# Mutations in an antibody Fv against a Thermaceae HNH endonuclease

Target, an HNH endonuclease from Thermaceae: MSWREVLVIHKTLRGIGWESLLVDRGESGYRNEFLPDGRIVYPGEGLRGNQQPTGGNRILLEAYADKRPMRVFAREGPNRWCDLGKYRVEKVQYSWLPPERRYIYRFTLTPELSTDYESKLWL

Starting Fv, numbered sequentially along each chain: VH: EVQLLESGGGLEQPGGSLRLSCVVSGFNLGWDPMNWVRQAPGKGLEWVAIIADDESDIYHADSVKGRFTISRDDSKNTLFLQMNNLRAEDTAVYYCTTEVWRPGEPPSFFWGQGTLVTVSS VL: DIVMTQSPLSLPVSPGEPASISCRSTQSLLRYDTSDVDWYLQKPGQSPQLLIYLAEKRLSGVPDRFSGSGSGTYFTLKISRVEAEDFGVYYCVQNLQDLGTFGQGTKLEIK

This is the structural model for those sequences.
């Protein structure tokens, strides 16, 4: 997908939208952590000072509380985005970040399994 | 601080050629698409070309297709516009520009100061 | 090829007055349920700056006196009260195609 195709679905230039969020697999310095088991650790919004439970952070906090799935778009190259499907916010951490001397959110995202797929895995 | 600096503009005759450069400092040109936008004197803006990657996505405006070629050299952090078979209508200030998105940051829009190309007999 | 037509091309206003600028496209600019149209301001002697994206979304830091509306082929940028820093040339641009197309520009100038 192109960036403009993602943007019209995501509906904001911010990384955290109402039902979707943007992640980056690139070598840009400020990127999300992709775990070997398929989960993603997503840093909260806010460049300076302690991050607040507002804006995009509020959206993810509410998605966590409501178990609302979030569509994840991953940048995989120049103007090349991949729709990774639905994720849920599995865990929220608000913790000290020593290099920047401030508190940030860390949202752990896990792939949302289909009901049929999940049933087969647990049987 | 991110800066985009255009150069290579000047006076040329119809049918001539120029090569514009845009040197980027403050970030690497990795995955960010780069654009040329021009503005004729006293006129509006016109998107001329976009390159996302040397080989993935390259587009030129119909008005310049076949005459202008956008390219980039990421090792030199530099964007280029090769302008061949110049016409009087190509007279404009040429800007390089990019939209940069990074996780956890607001989107950033960078424009150069522009370089003037004049095509006249 | 998509043509963007702005009206008016010149708009004299006094500071404190409202302003309204329109933009029409020769084709629908809908991508899914959202029109892929942006609004830029170029102040005198400056490079263009983005104000509104996706027809109605304000870029962070843009004052709330700016609002965008419209869908499909007709779009409007409104300034509820023009401030001294708002004068310059406003452009709409379509981003539906691989390469964007600007309107002719609307010069907002002191009356």
């Amino acid at each position: 997908m192109s960036w403009r195709e993602v943007l019209v679905i995501h509906k904001t230039l911010r990384g955290i939208g109402w039902e979707s969020l943007l992640v980056d697999r690139g070598e840009s310095g400020y990127r999300n952590e992709f775990l070997p088991d398929g989960r993603i650790v997503y840093p909260g919004e806010g460049l300076r000072g302690n991050q607040q439970p507002t804006g995009g952070n509020r959206i993810l906090l509410e998605a966590y509380a409501d178990k609302r799935p979030m569509r994840v778009f991953a940048r995989e190259g120049p103007n090349r985005w991949c729709d990774l499907g639905k994720y849920r916010v599995e865990k929220v951490q608000y913790s000290w970040l020593p290099p920047e001397r401030r508190y940030i959110y860390r949202f752990t995202l896990t792939p949302e399994l289909s009901t049929d797929y999940e049933s087969k895995l647990w049987l | 601080e991110v800066q985009l600096l255009e150069s290579g503009g000047g006076l040329e005759q119809p049918g001539g050629s120029l090569r514009l450069s845009c040197v980027v400092s403050g970030f690497n040109l990795g995955w960010d698409p780069m654009n040329w936008v021009r503005q004729a004197p006293g006129k509006g803006l016109e998107w001329v070309a976009i390159i996302a990657d040397d080989e993935s996505d390259i587009y030129h405006a119909d008005s310049v297709k076949g005459r202008f070629t956008i390219s980039r050299d990421d090792s030199k952090n530099t964007l280029f516009l090769q302008m061949n078979n110049l016409r009087a209508e190509d007279t404009a200030v040429y800007y390089c520009t990019t939209e940069v998105w990074r996780p956890g940051e607001p989107p950033s829009f960078f424009w150069g100061q522009g370089t003037l190309v004049t095509v006249s007999s | 090829d998509i043509v963007m037509t702005q009206s008016p091309l010149s708009l004299p206003v006094s500071p404190g007055e409202p302003a309204s600028i329109s933009c029409r496209s020769t084709q629908s600019l809908l991508r899914y349920d959202t029109s892929d149209v942006d609004w830029y301001l170029q102040k005198p002697g400056q490079s263009p700056q983005l104000l509104i994206y996706l027809a109605e979304k304000r870029l962070s830091g843009v004052p709330d006196r700016f609002s965008g509306s419209g869908s499909g082929t007709y779009f409007t940028l409104k300034i509820s009260r023009v401030e001294a820093e708002d004068f310059g040339v406003y452009y709409c641009v379509q981003n539906l195609q691989d390469l964007g197309t600007f309107g002719q520009g609307t010069k907002l100038e002191i009356k």

All structures and binding effects described here are computed predictions, not measurements.

## Light D33L

When introduced into the starting Fv, light D33L is predicted to impair binding severely. The CDR-L1 aspartate forms a salt bridge with target K11, which leucine cannot replace. That loss is a likely cause, although the mutant cannot be placed reliably on the target.

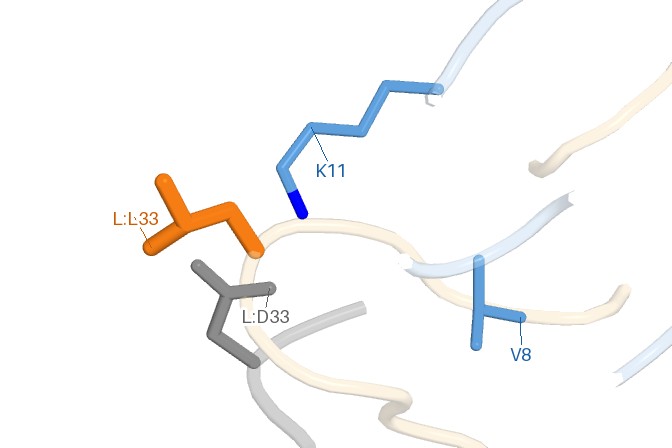
Light D33L overlaid on the earlier pose near target V8 and K11, with the old side chain gray, the new one orange and target residues blue. These views use one predicted model apiece and draw its polar contacts as dashes; some don't hold up in repeat predictions, and the text doesn't count them.

## Heavy G30L/light D38E

Heavy G30L/light D38E yields a far looser predicted binder, with an uncertain pose. Heavy G30 has no stable contact, whereas light D38 pairs with target R4. The longer glutamate may misplace that charge, or leucine may distort CDR-H1; the effects cannot be separated.

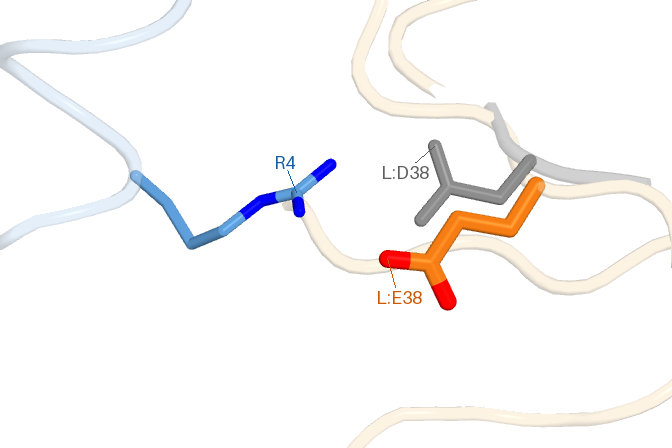
Light D38E overlaid on the earlier pose beside target R4.

## Heavy D32N/G104Q

The mutant carrying heavy D32N/G104Q outperforms the starting Fv in predicted binding and becomes the best design so far. In CDR-H1, asparagine gives up a salt bridge to target R75. In CDR-H3, glutamine reaches target Y30 and E45, where glycine only grazed G44 and G46. The added contact may outweigh the lost charge pair.

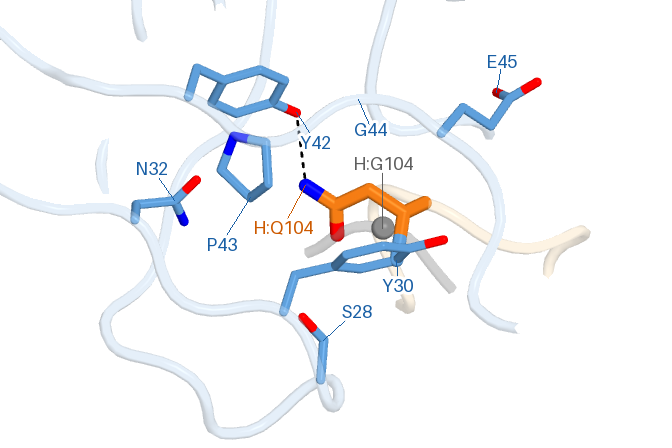
Heavy G104Q among target residues including Y30, N32, Y42 and E45.

## Heavy S56T

The computed verdict on heavy S56T is essentially unchanged binding. Neither residue at this CDR-H2 position engages the target consistently, and serine stays.

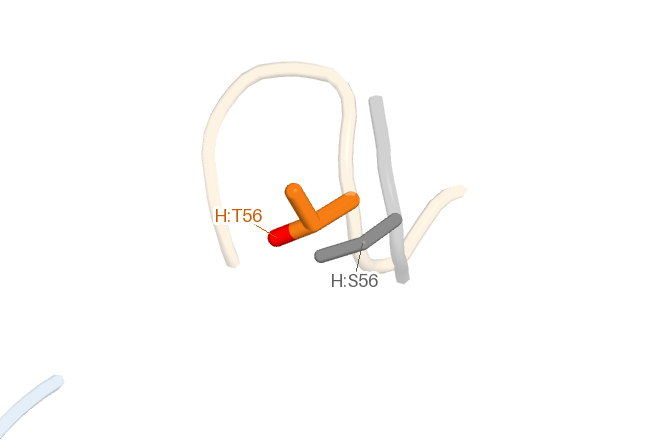
Heavy S56T, with no target residue close enough to draw.

## Light Y32R

With light Y32R, the predicted hold on the target tightens, and the mutation is kept. Arginine lies against V8 and I9 of the target helix, as tyrosine did, while heavy Q104 gains contact with target G44 and CDR-H2 loses some contact. These shifts do not clearly explain the gain.

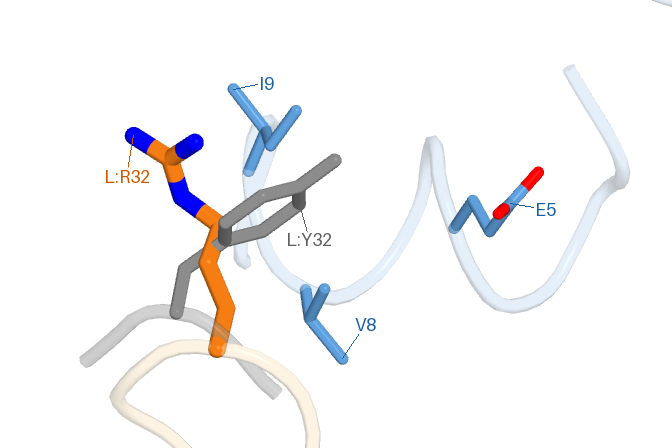
Light Y32R beside target E5, V8 and I9.

## Heavy P107S/light G100S

Next to the best design so far, heavy P107S/light G100S is predicted to bind better, and both mutations are carried forward. Proline rests against target L13 but lacks an amide hydrogen. Serine keeps that contact and adds hydrogen bonds to the L13 backbone, including one from its own main chain. Nearby, heavy E105 gains bonds to target G15 and Y30. Light position 100 makes no lasting contact either way, so the gain plausibly arises in CDR-H3, although neither mutation is tested alone.

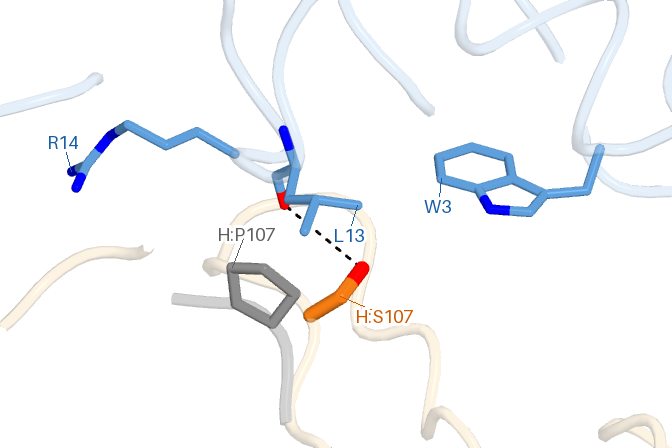
Heavy P107S near target W3, L13 and R14.

## Heavy E105Y/light Y53L

Introducing heavy E105Y/light Y53L has little effect on predicted binding, and neither is retained. Heavy Y105 loses the bonds to target G15 and Y30 but still touches L47. In the light framework, leucine trades hydrogen bonds to target T12 and L13 for nonpolar contact with L7 and L13. New contacts, including those of heavy A52 with target N79, may offset the losses.

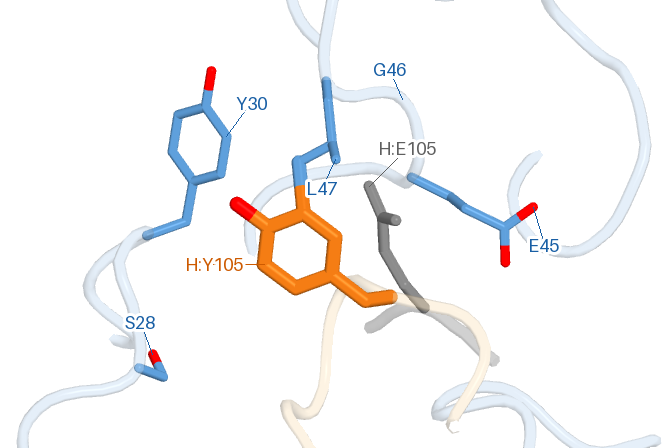
Heavy E105Y near target Y30, G46 and L47.

## Heavy N32D/light S60T

Heavy N32D/light S60T yields a predicted binder about equivalent to the best design so far and is not adopted. Aspartate restores the salt bridge to target R75, while light T60, like serine, only brushes target R14. The bridge therefore seems to offer little net benefit.

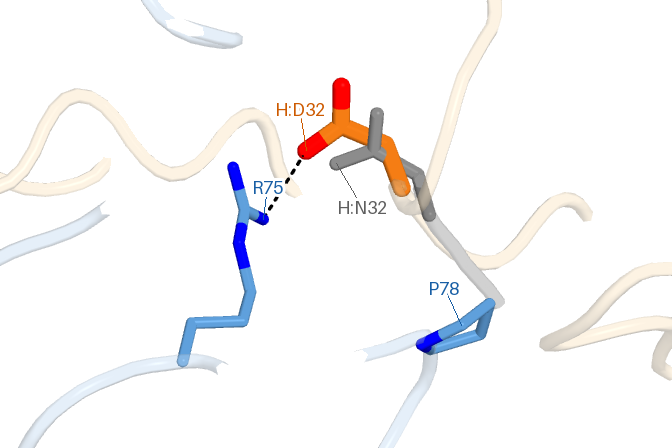
Heavy N32D beside target R75 and P78.

## Heavy E105L

The mutant carrying heavy E105L underperforms the best design so far in predicted binding. Leucine touches target L47 but cannot accept a hydrogen bond from target Y30. The main-chain bond to target G15 also disappears, and heavy residues 102 to 104 lose contacts, suggesting that glutamate helps seat the loop.

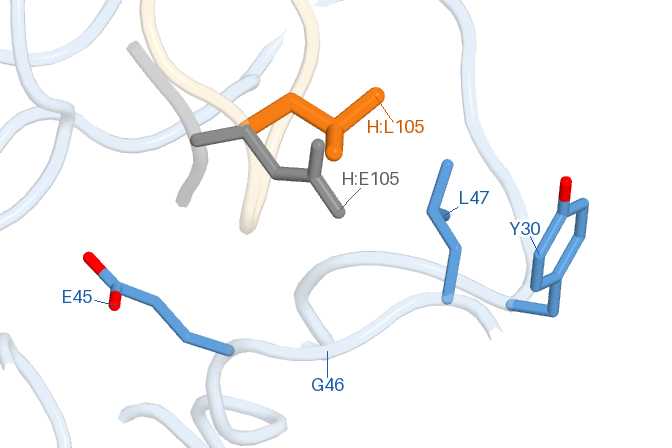
Heavy E105L near target Y30, E45, G46 and L47.

## Light R32F

The computed verdict on light R32F is reduced binding. Phenylalanine retains contact with target V8 but not I9. Since tyrosine reached both and still fared worse than arginine, the position may prefer a flexible, charged side chain to a ring.

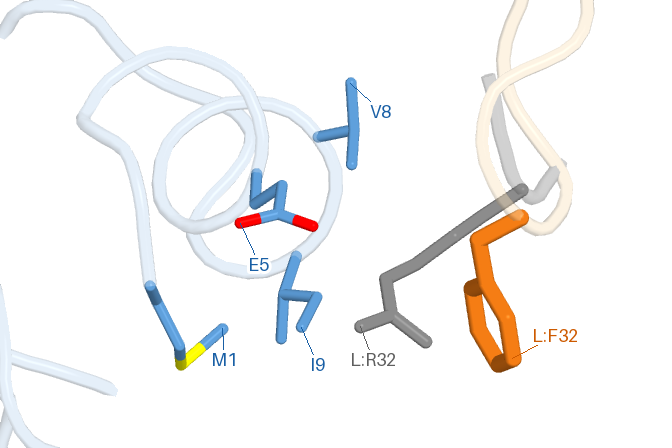
Light R32F near target E5, V8 and I9.

## Heavy E105R

With heavy E105R, the predicted hold on the target loosens. Arginine, like leucine, keeps only target L47 and loses the bonds to G15 and Y30. Glutamate's polar network thus appears useful, although tyrosine forfeited it without net cost when accompanied by light Y53L.

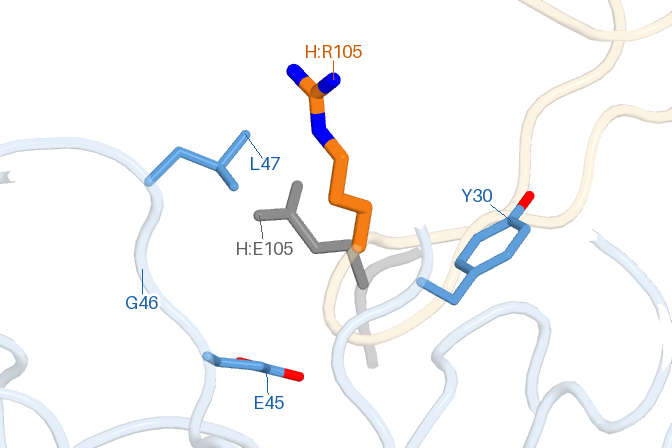
Heavy E105R near target Y30, E45, G46 and L47.

## Heavy D53E

Next to the best design so far, heavy D53E is predicted to bind worse. Aspartate only skims target P78, whereas the longer glutamate presses against it and forms a salt bridge with R75. However, heavy W31, P33 and D57 lose contacts with target E76, P78 and N79, respectively. The bridge may come at the expense of the surrounding fit.

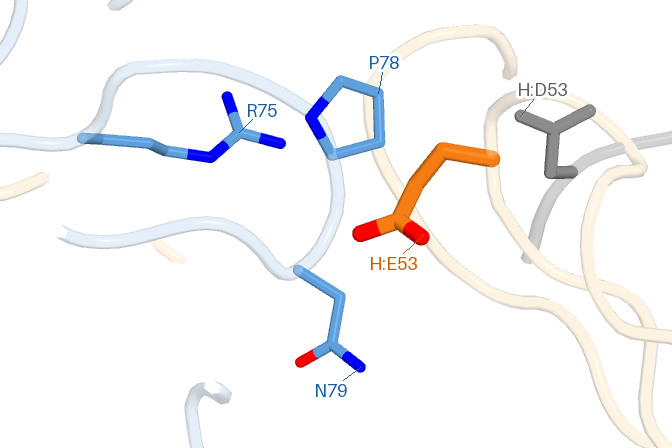
Heavy D53E near target R75, P78 and N79, with the old binder overlaid on the new pose.

## Light R31K/K57N

When introduced together, light R31K/K57N greatly impair predicted binding and leave the pose unresolved. Light R31 lies along target R4 and V8, and light K57 along target K11. Both replacements are shorter and may lose these contacts, but either could be responsible.

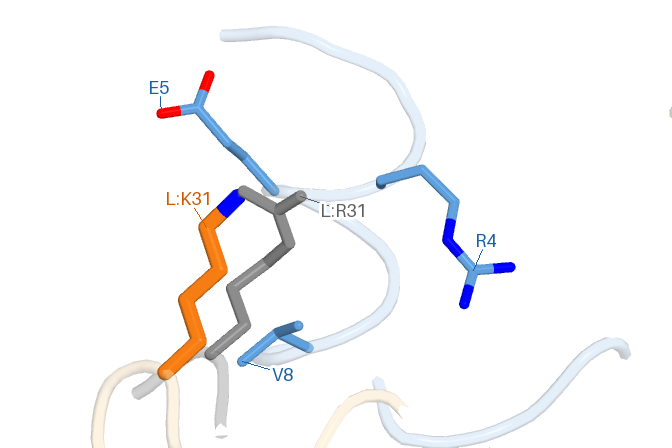
Light R31K near target R4, E5 and V8.

## Heavy W31D/Q104F

Heavy W31D/Q104F yields a much looser predicted binder. Aspartate preserves the backbone hydrogen bond to target R75 but loses the broad contact of tryptophan with E27 and R75 to G77. Phenylalanine touches only target P43, whereas glutamine by now lies against target Y30 and Y42 and hydrogen-bonds to target N32 and the P43 backbone. Both losses plausibly contribute.

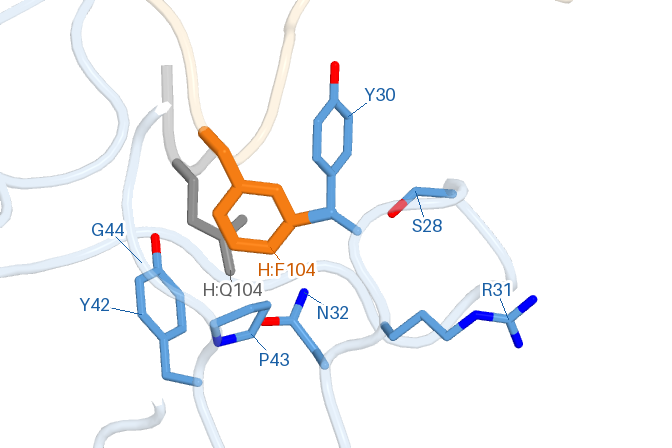
Heavy Q104F among target residues including Y30, N32, Y42 and P43.

## Light D36Y

The mutant carrying light D36Y falls far short of the best design so far in predicted binding. Tyrosine removes a CDR-L1 salt bridge to target R4 and adds bulk. Either effect could matter, but there is no dependable model of this complex to inspect.

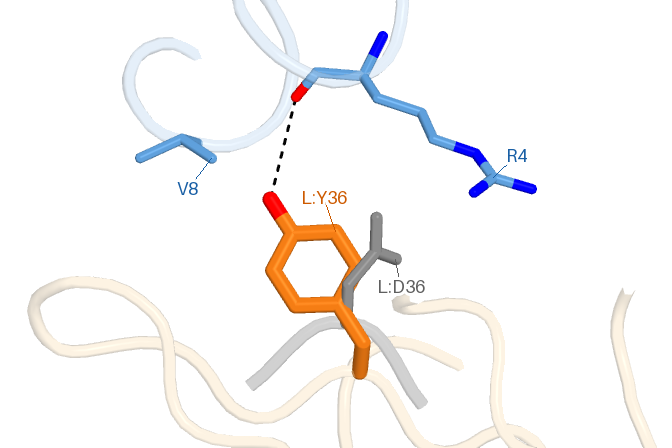
Light D36Y near target R4 and V8.

## Heavy A52Y/S107M

The computed verdict on heavy A52Y/S107M is improved binding, and both mutations are kept. Tyrosine extends the contact of alanine with target P78 to N79. Methionine gives up the side-chain hydrogen bond of serine, but preserves the main-chain bond to target L13 and reaches W3. Broader packing at either site could explain the gain.

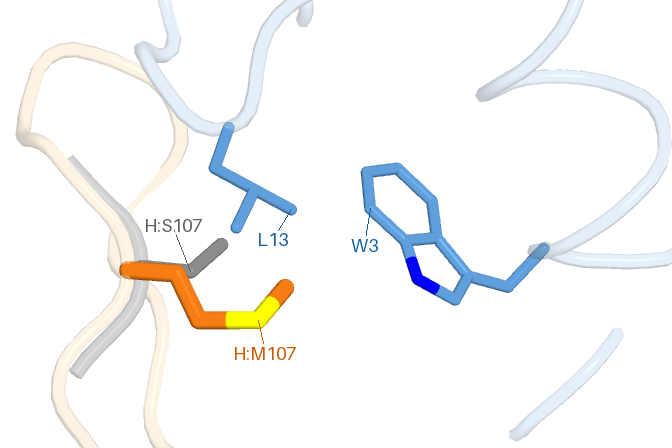
Heavy S107M beside target W3 and L13.

## Heavy N32R/Y52R

With heavy N32R/Y52R, the predicted hold on the target loosens sharply. Heavy R32 brings positive charge close to target R75, and heavy R52 keeps contact with target N79 but loses P78. Heavy W31 also loses its backbone bond to R75. Repulsion and poorer packing are both plausible causes.

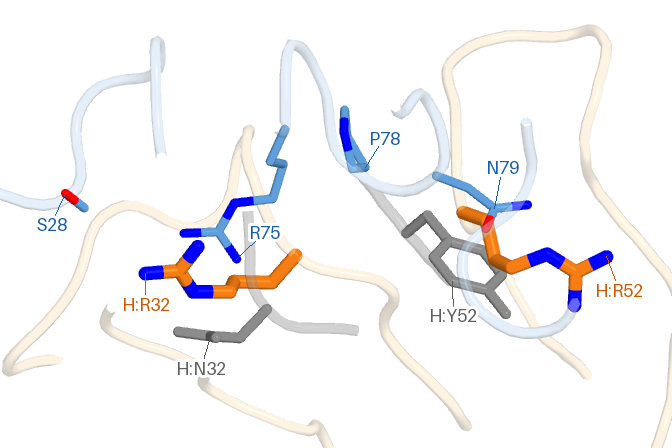
Heavy N32R and Y52R near target S28, R75, P78 and N79.

## The resulting design and the target's preferences

The best design overall carries heavy D32N/A52Y/G104Q/P107M and light Y32R/G100S. It is predicted to bind far better than the starting Fv, with a confidently modelled interface.

Final sequence: VH: EVQLLESGGGLEQPGGSLRLSCVVSGFNLGWNPMNWVRQAPGKGLEWVAIIYDDESDIYHADSVKGRFTISRDDSKNTLFLQMNNLRAEDTAVYYCTTEVWRPQEPMSFFWGQGTLVTVSS VL: DIVMTQSPLSLPVSPGEPASISCRSTQSLLRRDTSDVDWYLQKPGQSPQLLIYLAEKRLSGVPDRFSGSGSGTYFTLKISRVEAEDFGVYYCVQNLQDLSTFGQGTKLEIK

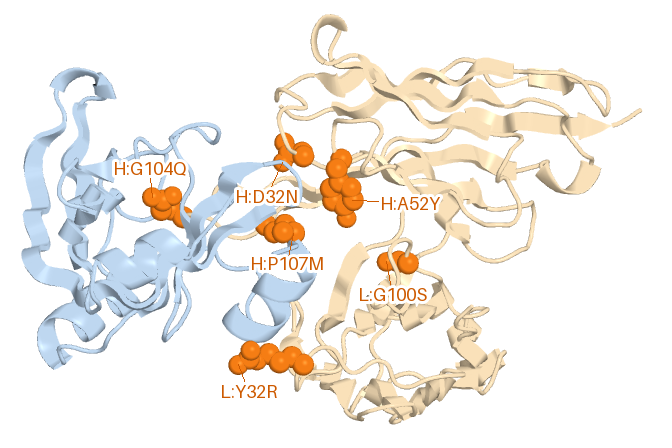
The final complex, with the target pale blue, the binder pale orange and side chains that differ from the start as orange spheres.

Along the target's N-terminal helix and the loop that follows, the predictions favor aspartates at light 33 and 36, paired with target K11 and R4, and arginine at light 32, against target V8 and I9. Light R31, D38 and K57 are best preserved, although the evidence for them comes only from double mutants.

In CDR-H3, the models favor hydrogen-bonding side chains: glutamine at heavy 104 and glutamate at heavy 105, both near target Y30. Heavy 107 appears to suit a residue with a free backbone amide for target L13 and a nonpolar side chain long enough to reach W3. Heavy W101, P103 and F109 also carry the modelled interface but remain untested.

Around target R75 to N79, the predictions favor aromatic packing by heavy W31 and Y52, while added salt bridges to R75 bring no evident gain. They argue against positive charge beside R75, leucine or arginine at heavy 105, phenylalanine at light 32, and uncharged replacements for the CDR-L1 aspartates.